Side-chain replacements in an antibody against a SprT-like protein

An arginine juts from a loop rich in positive charge on the target, a bacterial SprT-like domain-containing protein. Its side chain can form salt bridges, donate hydrogen bonds and lie flat against aromatic rings. We compare variants of an antibody Fv modelled against this site. All structures and outcomes here are computed predictions, untested by experiment.

Target sequence: MRDNKWLENLFDEMWEKYFFDVRRANQIEVKFSRKARTRLGSIRMTRDKKKSIILLNGLFRDSLIPTQVVEGVLAHEIVHYAHGFCSPLKRQHRHPHKGGVVKNEMVSRGLEHQYRIEKAWTKDNFVKEVSL

Starting antibody: VH: EVQLVESGGGLVQPGRSLRLSCAASGFTISSDYMNWVRQAPGKGLEWVSGIFPGSGRTSYADSVQGRFTISRDNGKNSLYLQMNSLRAEDTALYFCAKDSDDMFSIILEVVWGQGTMVTVSS VL: QSELTQPRSVSGSPGQSVTISCTGSSSYNLSRYDIHWYQQHPGKAPKLLISGDDKRPSGVPDRFSGSKSGNTASLTISGLQAEDEADYYCQSFDLRLGKWVFGTGTDVTVL

Co-folded model of the target and the binder:
């Protein structure tokens, strides 16, 4: 079983490799959630803006799930942070999930493989509702 | 305060239809996962059907697939179960139940109604 | 039938501990699922006792505890009391199929 330390290490490696240009403008906490049914990852910022919290679905504690799927979900949440969503950085988009802005950001940073693997895995392994 | 109140149960002959309702208060019904669960007299709990928050994807137990339909009316904040082609084995107390799927909550929030009795008998 | 199997009944004397098991079928590996536990007294709706394998909701006495190891989840009632006489169900959500799954249920008798 993967633990929060494994996830923290993966997060730091991904940031260094793919997001080195993105300033960490506050404290960022990364950890597993419970096995939620409607989302694979989420980001929230505290009211005082001193911390952003990235949660990955607790189902990813299972080491049989490919690491590249976890990278895809993590990268998605880091893109939201970089775009100023749930972070102190300047907000870049009114609608963080419209117009393919996350996909475009991931592709431009060399994360197209992880994007594709996560989408394929999700289609076969997770009952996910499209947000309204 | 969150509350769920079921209605529409009764005595009905095999092969007939019945529609159950669940009136929700204290929350917006489309924001949570909503379920029907039944319990035959002296038996265990059996999940019957569920409807997802948002777009409303539905799922059904094999025992009711094709005969029962779950739906919700957001204007009335109510959940429904349309039960067609009823059989004696559908006799049960039917509960409405909700749960909230929030990744930032440590505890899953689950609320149950008191149930409405359906008896399918000649 | 059910992917989650429980013993039909367990019993204990006041003050003792009882443990109720919930075992996944060969195709239902509990490491992939959170297990919740419900208590149901006769004529009443179920009440959530344990969420996410081992988390106790507010208002639930600390004599109720949950654990999970391998393909088996367990509910333990320590310091058994007369009011603990009830039916107990484990439950999970199948993330692939979008369905609730209930265990077969256990009748707890206080002797």
């Amino acid at each position: 079983m993967r633990d929060n330390k494994w996830l923290e290490n993966l997060f730091d490696e991904m940031w260094e490799k793919y997001f080195f240009d993105v300033r960490r403008a506050n404290q960022i906490e990364v950890k597993f959630s419970r096995k939620a049914r409607t989302r694979l990852g989420s980001i929230r910022m505290t009211r005082d803006k001193k911390k952003s919290i990235i949660l990955l679905n607790g189902l990813f504690r299972d080491s049989l799930i490919p690491t590249q799927v976890v990278e895809g979900v993590l990268a998605h949440e880091i893109v939201h942070y970089a775009h100023g969503f749930c972070s102190p950085l300047k907000r870049q988009h009114r609608h963080p999930h419209k117009g393919g802005v996350v996909k475009n950001e991931m592709v431009s940073r060399g994360l197209e493989h992880q994007y594709r693997i996560e989408k394929a895995w999700t289609k076969d392994n997770f009952v996910k509702e499209v947000s309204l | 305060e969150v509350q769920l109140v079921e209605s529409g149960g009764g005595l009905v002959q095999p092969g007939r239809s019945l529609r159950l309702s669940c009136a929700a208060s204290g929350f917006t019904i489309s924001s949570d996962y909503m379920n029907w669960v039944r319990q035959a007299p002296g038996k265990g709990l059996e999940w019957v059907s569920g409807i997802f928050p948002g777009s409303g994807r539905t799922s059904y137990a094999d025992s009711v697939q094709g005969r029962f339909t779950i739906s919700r009316d957001n204007g009335k904040n109510s959940l429904y179960l349309q039960m067609n082609s009823l059989r004696a084995e559908d006799t049960a107390l039917y509960f409405c139940a909700k749960d909230s799927d929030d990744m930032f909550s440590i505890i899953l929030e689950v609320v149950w109604g008191q149930g409405t009795m359906v008896t399918v008998s000649s | 039938q059910s992917e989650l199997t429980q013993p039909r009944s367990v019993s204990g004397s006041p003050g003792q501990s009882v443990t109720i098991s919930c075992t996944g079928s060969s195709s239902y590996n509990l490491s992939r699922y959170d297990i919740h536990w419900y208590q149901q007294h006769p004529g009443k709706a179920p009440k959530l006792l344990i969420s996410g394998d081992d988390k106790r909701p507010s208002g639930v006495p600390d004599r109720f505890s949950g654990s999970k190891s391998g393909n088996t989840a367990s509910l333990t009632i320590s310091g058994l009391q007369a009011e603990d006489e009830a039916d107990y169900y484990c439950q999970s959500f199948d993330l692939r199929l979008g369905k609730w799954v209930f265990g077969t249920g256990t009748d707890v008798t206080v002797l």

Binder residues carry HC for the heavy chain or LC for the light chain, and unprefixed residues belong to the target. Numbering runs sequentially along each chain and follows no antibody scheme. The arginine is Arg37, in the loop from Ser33 to Leu40. Each step makes one replacement in the template, the best design so far, which at first is the starting antibody.

Step 1 evaluates HC Met103→Tyr in CDR-H3. This variant is predicted to bind far more weakly than the template. The methionine nestles among Ser33, Ala36, Arg39, Gly41, Leu55, Leu56 and Asn57. With tyrosine there is no reliable binding geometry, so its contacts are unknown. A rigid ring may be unable to follow a surface that a flexible chain fits closely.

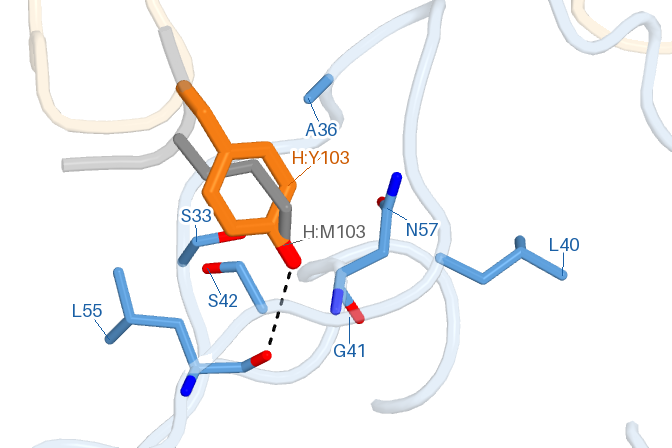
HC Met103→Tyr near Ser33, Ala36, Leu55 and Asn57, with the old side chain gray, the new one orange and target residues blue. Dashes in these pictures mark polar contacts in a single prediction; some don't hold up in repeat predictions, and the text doesn't count them.

In step 2, LC Asp34→Tyr in CDR-L1 pushes predicted binding sharply downward. The aspartate rests against Lys35, forms a salt bridge with it and hydrogen-bonds to its backbone. The variant cannot be placed with confidence. Tyrosine removes the complementary charge and adds bulk, and either change could be responsible.

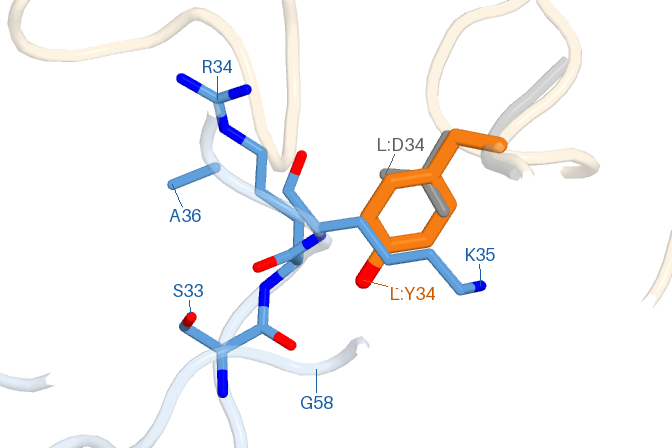
LC Asp34→Tyr, overlaid on the template pose beside Arg34, Lys35 and Ala36.

Per the model, step 3, HC Met103→Arg, probably lowers affinity a great deal. Methionine's broad packing gives way to an uncertain complex. Arginine is also long and flexible, so flexibility alone seems insufficient. Like tyrosine it is larger and more polar than methionine, and it brings positive charge to an already basic loop.

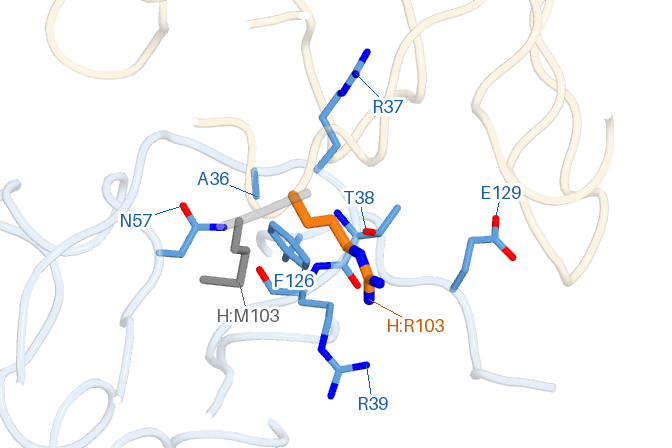
HC Met103→Arg with Arg37, Thr38, Arg39 and Asn57.

Step 4 tests HC Asp102→Tyr in CDR-H3. This binder is expected to hold the target much more weakly than the template does. The aspartate hydrogen-bonds to Arg34 through its own backbone, which tyrosine could in principle also do, yet no dependable pose emerges. That contact does not explain the loss. Perhaps the side chain supports the shape of CDR-H3 or offsets nearby positive charge.

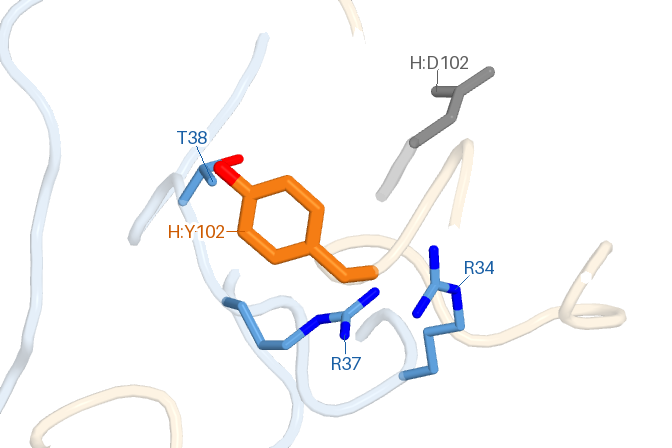
HC Asp102→Tyr, superimposed on the template pose near Arg34, Arg37 and Thr38.

In step 5, HC Asp101→Trp in CDR-H3 drives computed binding steeply downward. The aspartate pairs with the charge of Arg34, lies against Ala36 and Arg37, and hydrogen-bonds to the Thr38 side chain and the backbone of Arg37 and Thr38. The tryptophan variant has no trustworthy placement. A bulky, neutral indole presumably cannot stand in for a compact carboxylate that accepts hydrogen bonds.

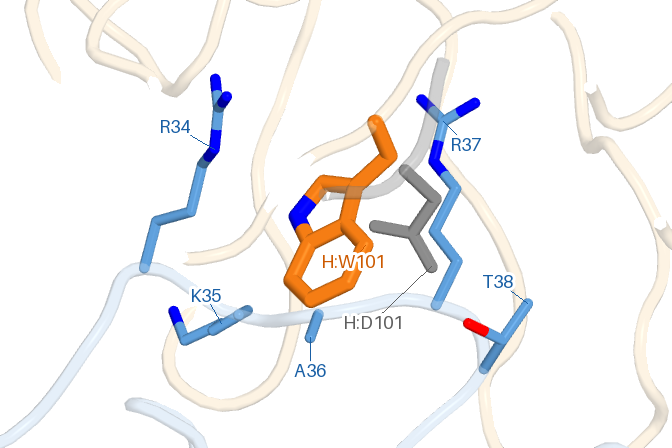
HC Asp101→Trp beside the target loop from Arg34 to Thr38.

According to the model, step 6, LC His36→Tyr in CDR-L1, probably boosts affinity. Histidine makes no consistent contact with the target, whereas tyrosine just grazes Arg37. Elsewhere, LC Leu95 gains packing against Lys35. So light a touch hardly explains the gain alone, and the larger ring may also help seat its neighbours. This variant becomes the template.

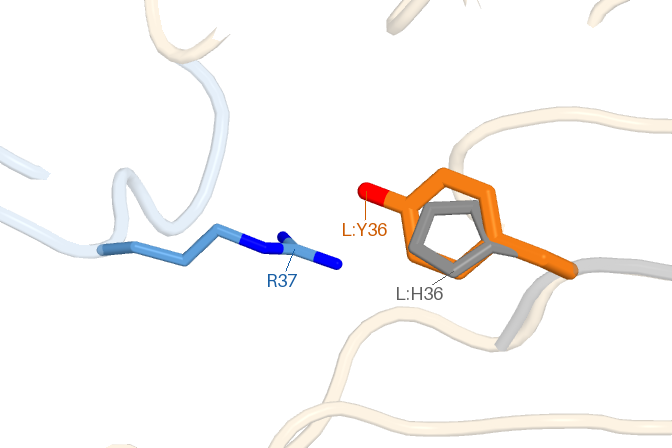
LC His36→Tyr with the target's Arg37.

Step 7 evaluates LC Phe93→Tyr in CDR-L3. This variant is predicted to bind more strongly than the template. Both rings lie against Arg37, so the contact changes are elsewhere. HC Phe52 now reaches Lys128, while HC Asp101 switches its salt bridge from Arg34 to Arg39 and gives up its Ala36 packing and its hydrogen bond to the Arg37 backbone. The added hydroxyl may suit the polar surroundings of Arg37, although these mixed changes leave the cause open. The replacement is carried forward.

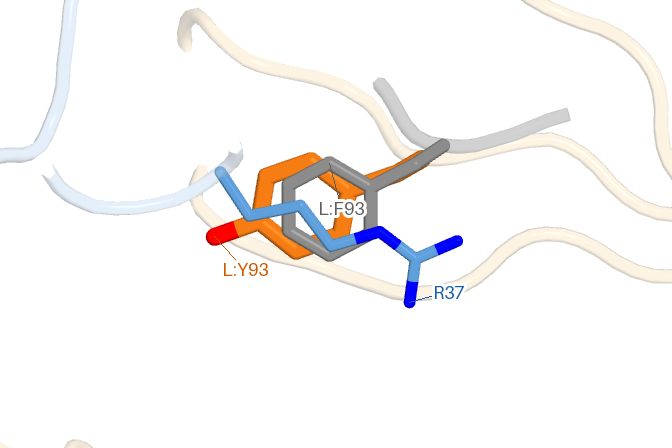
LC Phe93→Tyr next to Arg37.

In step 8, LC Asp34→Gly sends modelled binding far downward. In the template, aspartate still touches Lys35 and pairs with its charge. With glycine, the arrangement of the complex is unresolved. Since glycine adds no bulk, crowding cannot explain both this result and that of tyrosine, which suggests that the aspartate itself contributes.

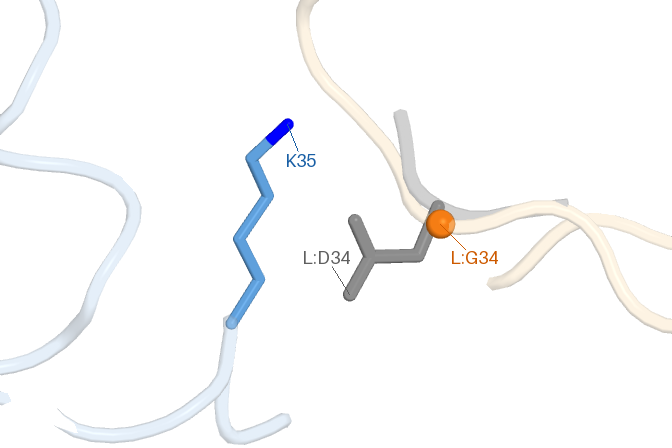
LC Asp34→Gly, laid onto the template pose beside Lys35.

Per the model, step 9, HC Phe52→Leu in CDR-H2, probably leaves affinity about the same. Phenylalanine contacts Thr38, Val127, Lys128 and Glu129. Leucine retains Thr38 and Val127, and HC Ser55 picks up Val130. The retained nonpolar packing may be what matters, or the new contact may offset the losses. The template keeps phenylalanine.

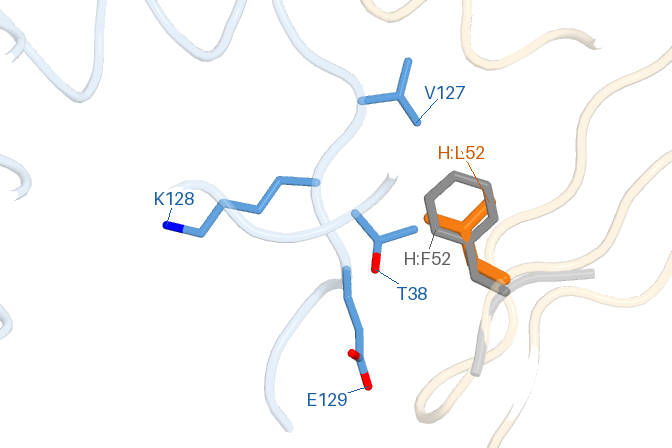
HC Phe52→Leu with Thr38, Val127, Lys128 and Glu129.

Step 10 tests HC Phe52→Tyr. This variant is computed to bind more weakly than the template. Like leucine, tyrosine keeps only Thr38 and Val127. HC Asp99 also loses its packing against Arg37, and HC Asp101 trades Arg39 for its earlier contacts with Arg34, Ala36 and the Arg37 backbone. Leucine loses Lys128 and Glu129 without a net penalty, so the cost here may come from accommodating the hydroxyl or from the changes in CDR-H3.

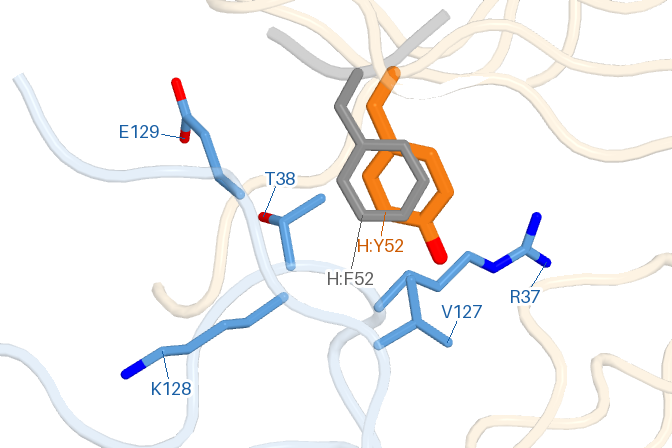
HC Phe52→Tyr near Arg37, Thr38 and Val127 to Glu129.

In step 11, HC Tyr33→Trp in CDR-H1 pushes predicted binding sharply downward. Tyrosine only brushes Arg37, and tryptophan presses against it more fully. However, the antibody shifts on the target, HC Phe52 loses Lys128 and Glu129, and HC Asp99 no longer packs against Arg37. The larger ring appears to improve its own contact at the expense of the overall fit.

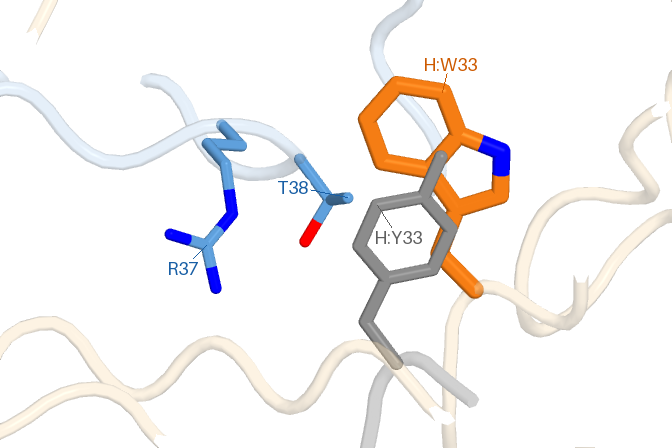
HC Tyr33→Trp beside Arg37 and Thr38.

The model indicates that step 12, LC Leu95→Tyr in CDR-L3, probably raises affinity. Leucine contacts Arg37, Leu59 and Phe126 and shares a backbone-to-backbone hydrogen bond with Val127. Tyrosine preserves all of this while packing against Lys35 and hydrogen-bonding to its backbone. In addition, LC Gln91 gains a hydrogen bond to Arg37, HC Pro53 meets Glu129 and HC Ser55 meets Val130. The ring plausibly takes over leucine's nonpolar role while the hydroxyl reaches a new partner. This variant becomes the template.

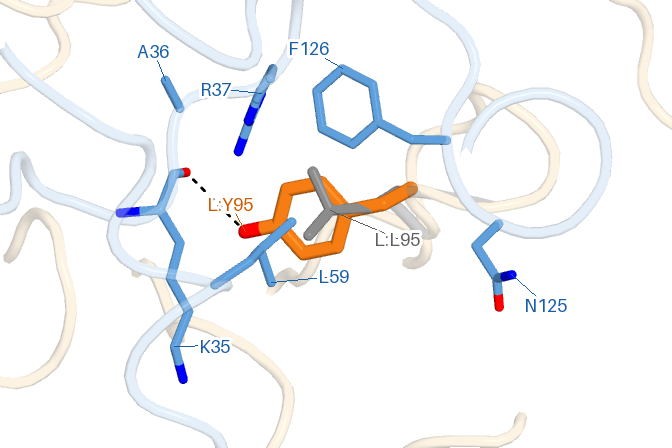
LC Leu95→Tyr among Lys35, Arg37, Leu59 and Phe126.

Step 13 evaluates LC Tyr93→Lys. This variant is expected to bind far more weakly than the template. Tyrosine rests against Arg37, while the lysine variant yields no credible pose. Phenylalanine and tyrosine both offer the arginine a neutral aromatic surface, whereas lysine removes that surface and probably repels it.

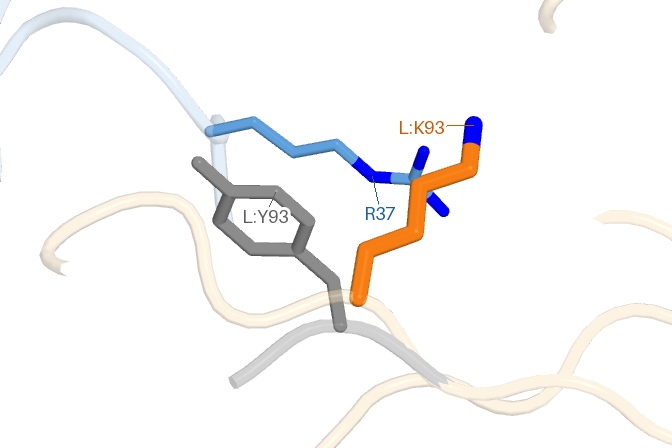
LC Tyr93→Lys, overlaid on the template pose next to Arg37.

In step 14, LC Asp34→Arg moves computed binding steeply downward. In this template the aspartate touches Lys35 without a salt bridge, and the arginine variant cannot be positioned reliably. A long, positive side chain would likely crowd and repel the lysine. Together with tyrosine and glycine, this points to a preference for a small acidic residue.

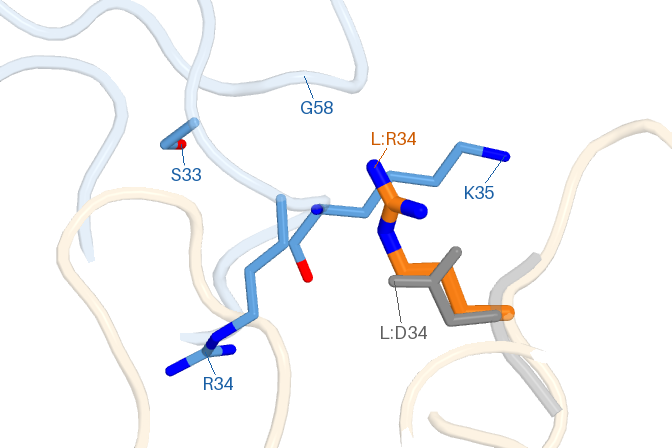
LC Asp34→Arg, superimposed on the template pose near Ser33, Arg34, Lys35 and Gly58.

The best design of the series is the step 12 variant, which carries LC His36→Tyr, LC Phe93→Tyr and LC Leu95→Tyr with an unchanged heavy chain. It is predicted to bind far better than the starting antibody, and its interface is modelled with confidence.

Final antibody: VH: EVQLVESGGGLVQPGRSLRLSCAASGFTISSDYMNWVRQAPGKGLEWVSGIFPGSGRTSYADSVQGRFTISRDNGKNSLYLQMNSLRAEDTALYFCAKDSDDMFSIILEVVWGQGTMVTVSS VL: QSELTQPRSVSGSPGQSVTISCTGSSSYNLSRYDIYWYQQHPGKAPKLLISGDDKRPSGVPDRFSGSKSGNTASLTISGLQAEDEADYYCQSYDYRLGKWVFGTGTDVTVL

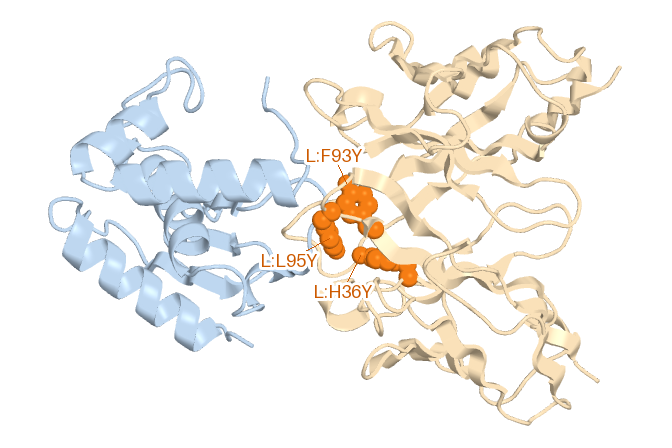
The whole final complex, with the target pale blue, the binder pale orange and the side chains that differ from the start as orange spheres.

Against this target, the predictions favor a binder that meets the basic loop with small acidic side chains and well-placed aromatic rings. Aspartate is preferred at HC 101 and HC 102, beside Arg34, and at LC 34, beside Lys35. Around Arg37, tyrosine is favored at LC 36, LC 93 and LC 95, the last spanning the basic loop and the Phe126 region. HC 103 suits a slender, nonpolar methionine, and HC 52 accepts phenylalanine or leucine against Thr38 and Val127. HC Asp99 forms a salt bridge with Arg37 and HC Phe104 covers the neighbouring strands, though neither is varied here.

The predictions disfavor positive charge at LC 34, LC 93 and HC 103, glycine at LC 34, and large rings in place of the tested aspartates or the methionine. They also argue against a hydroxyl on the HC 52 ring and against tryptophan at HC 33. Added size appears to help only where the surrounding interface can accommodate it.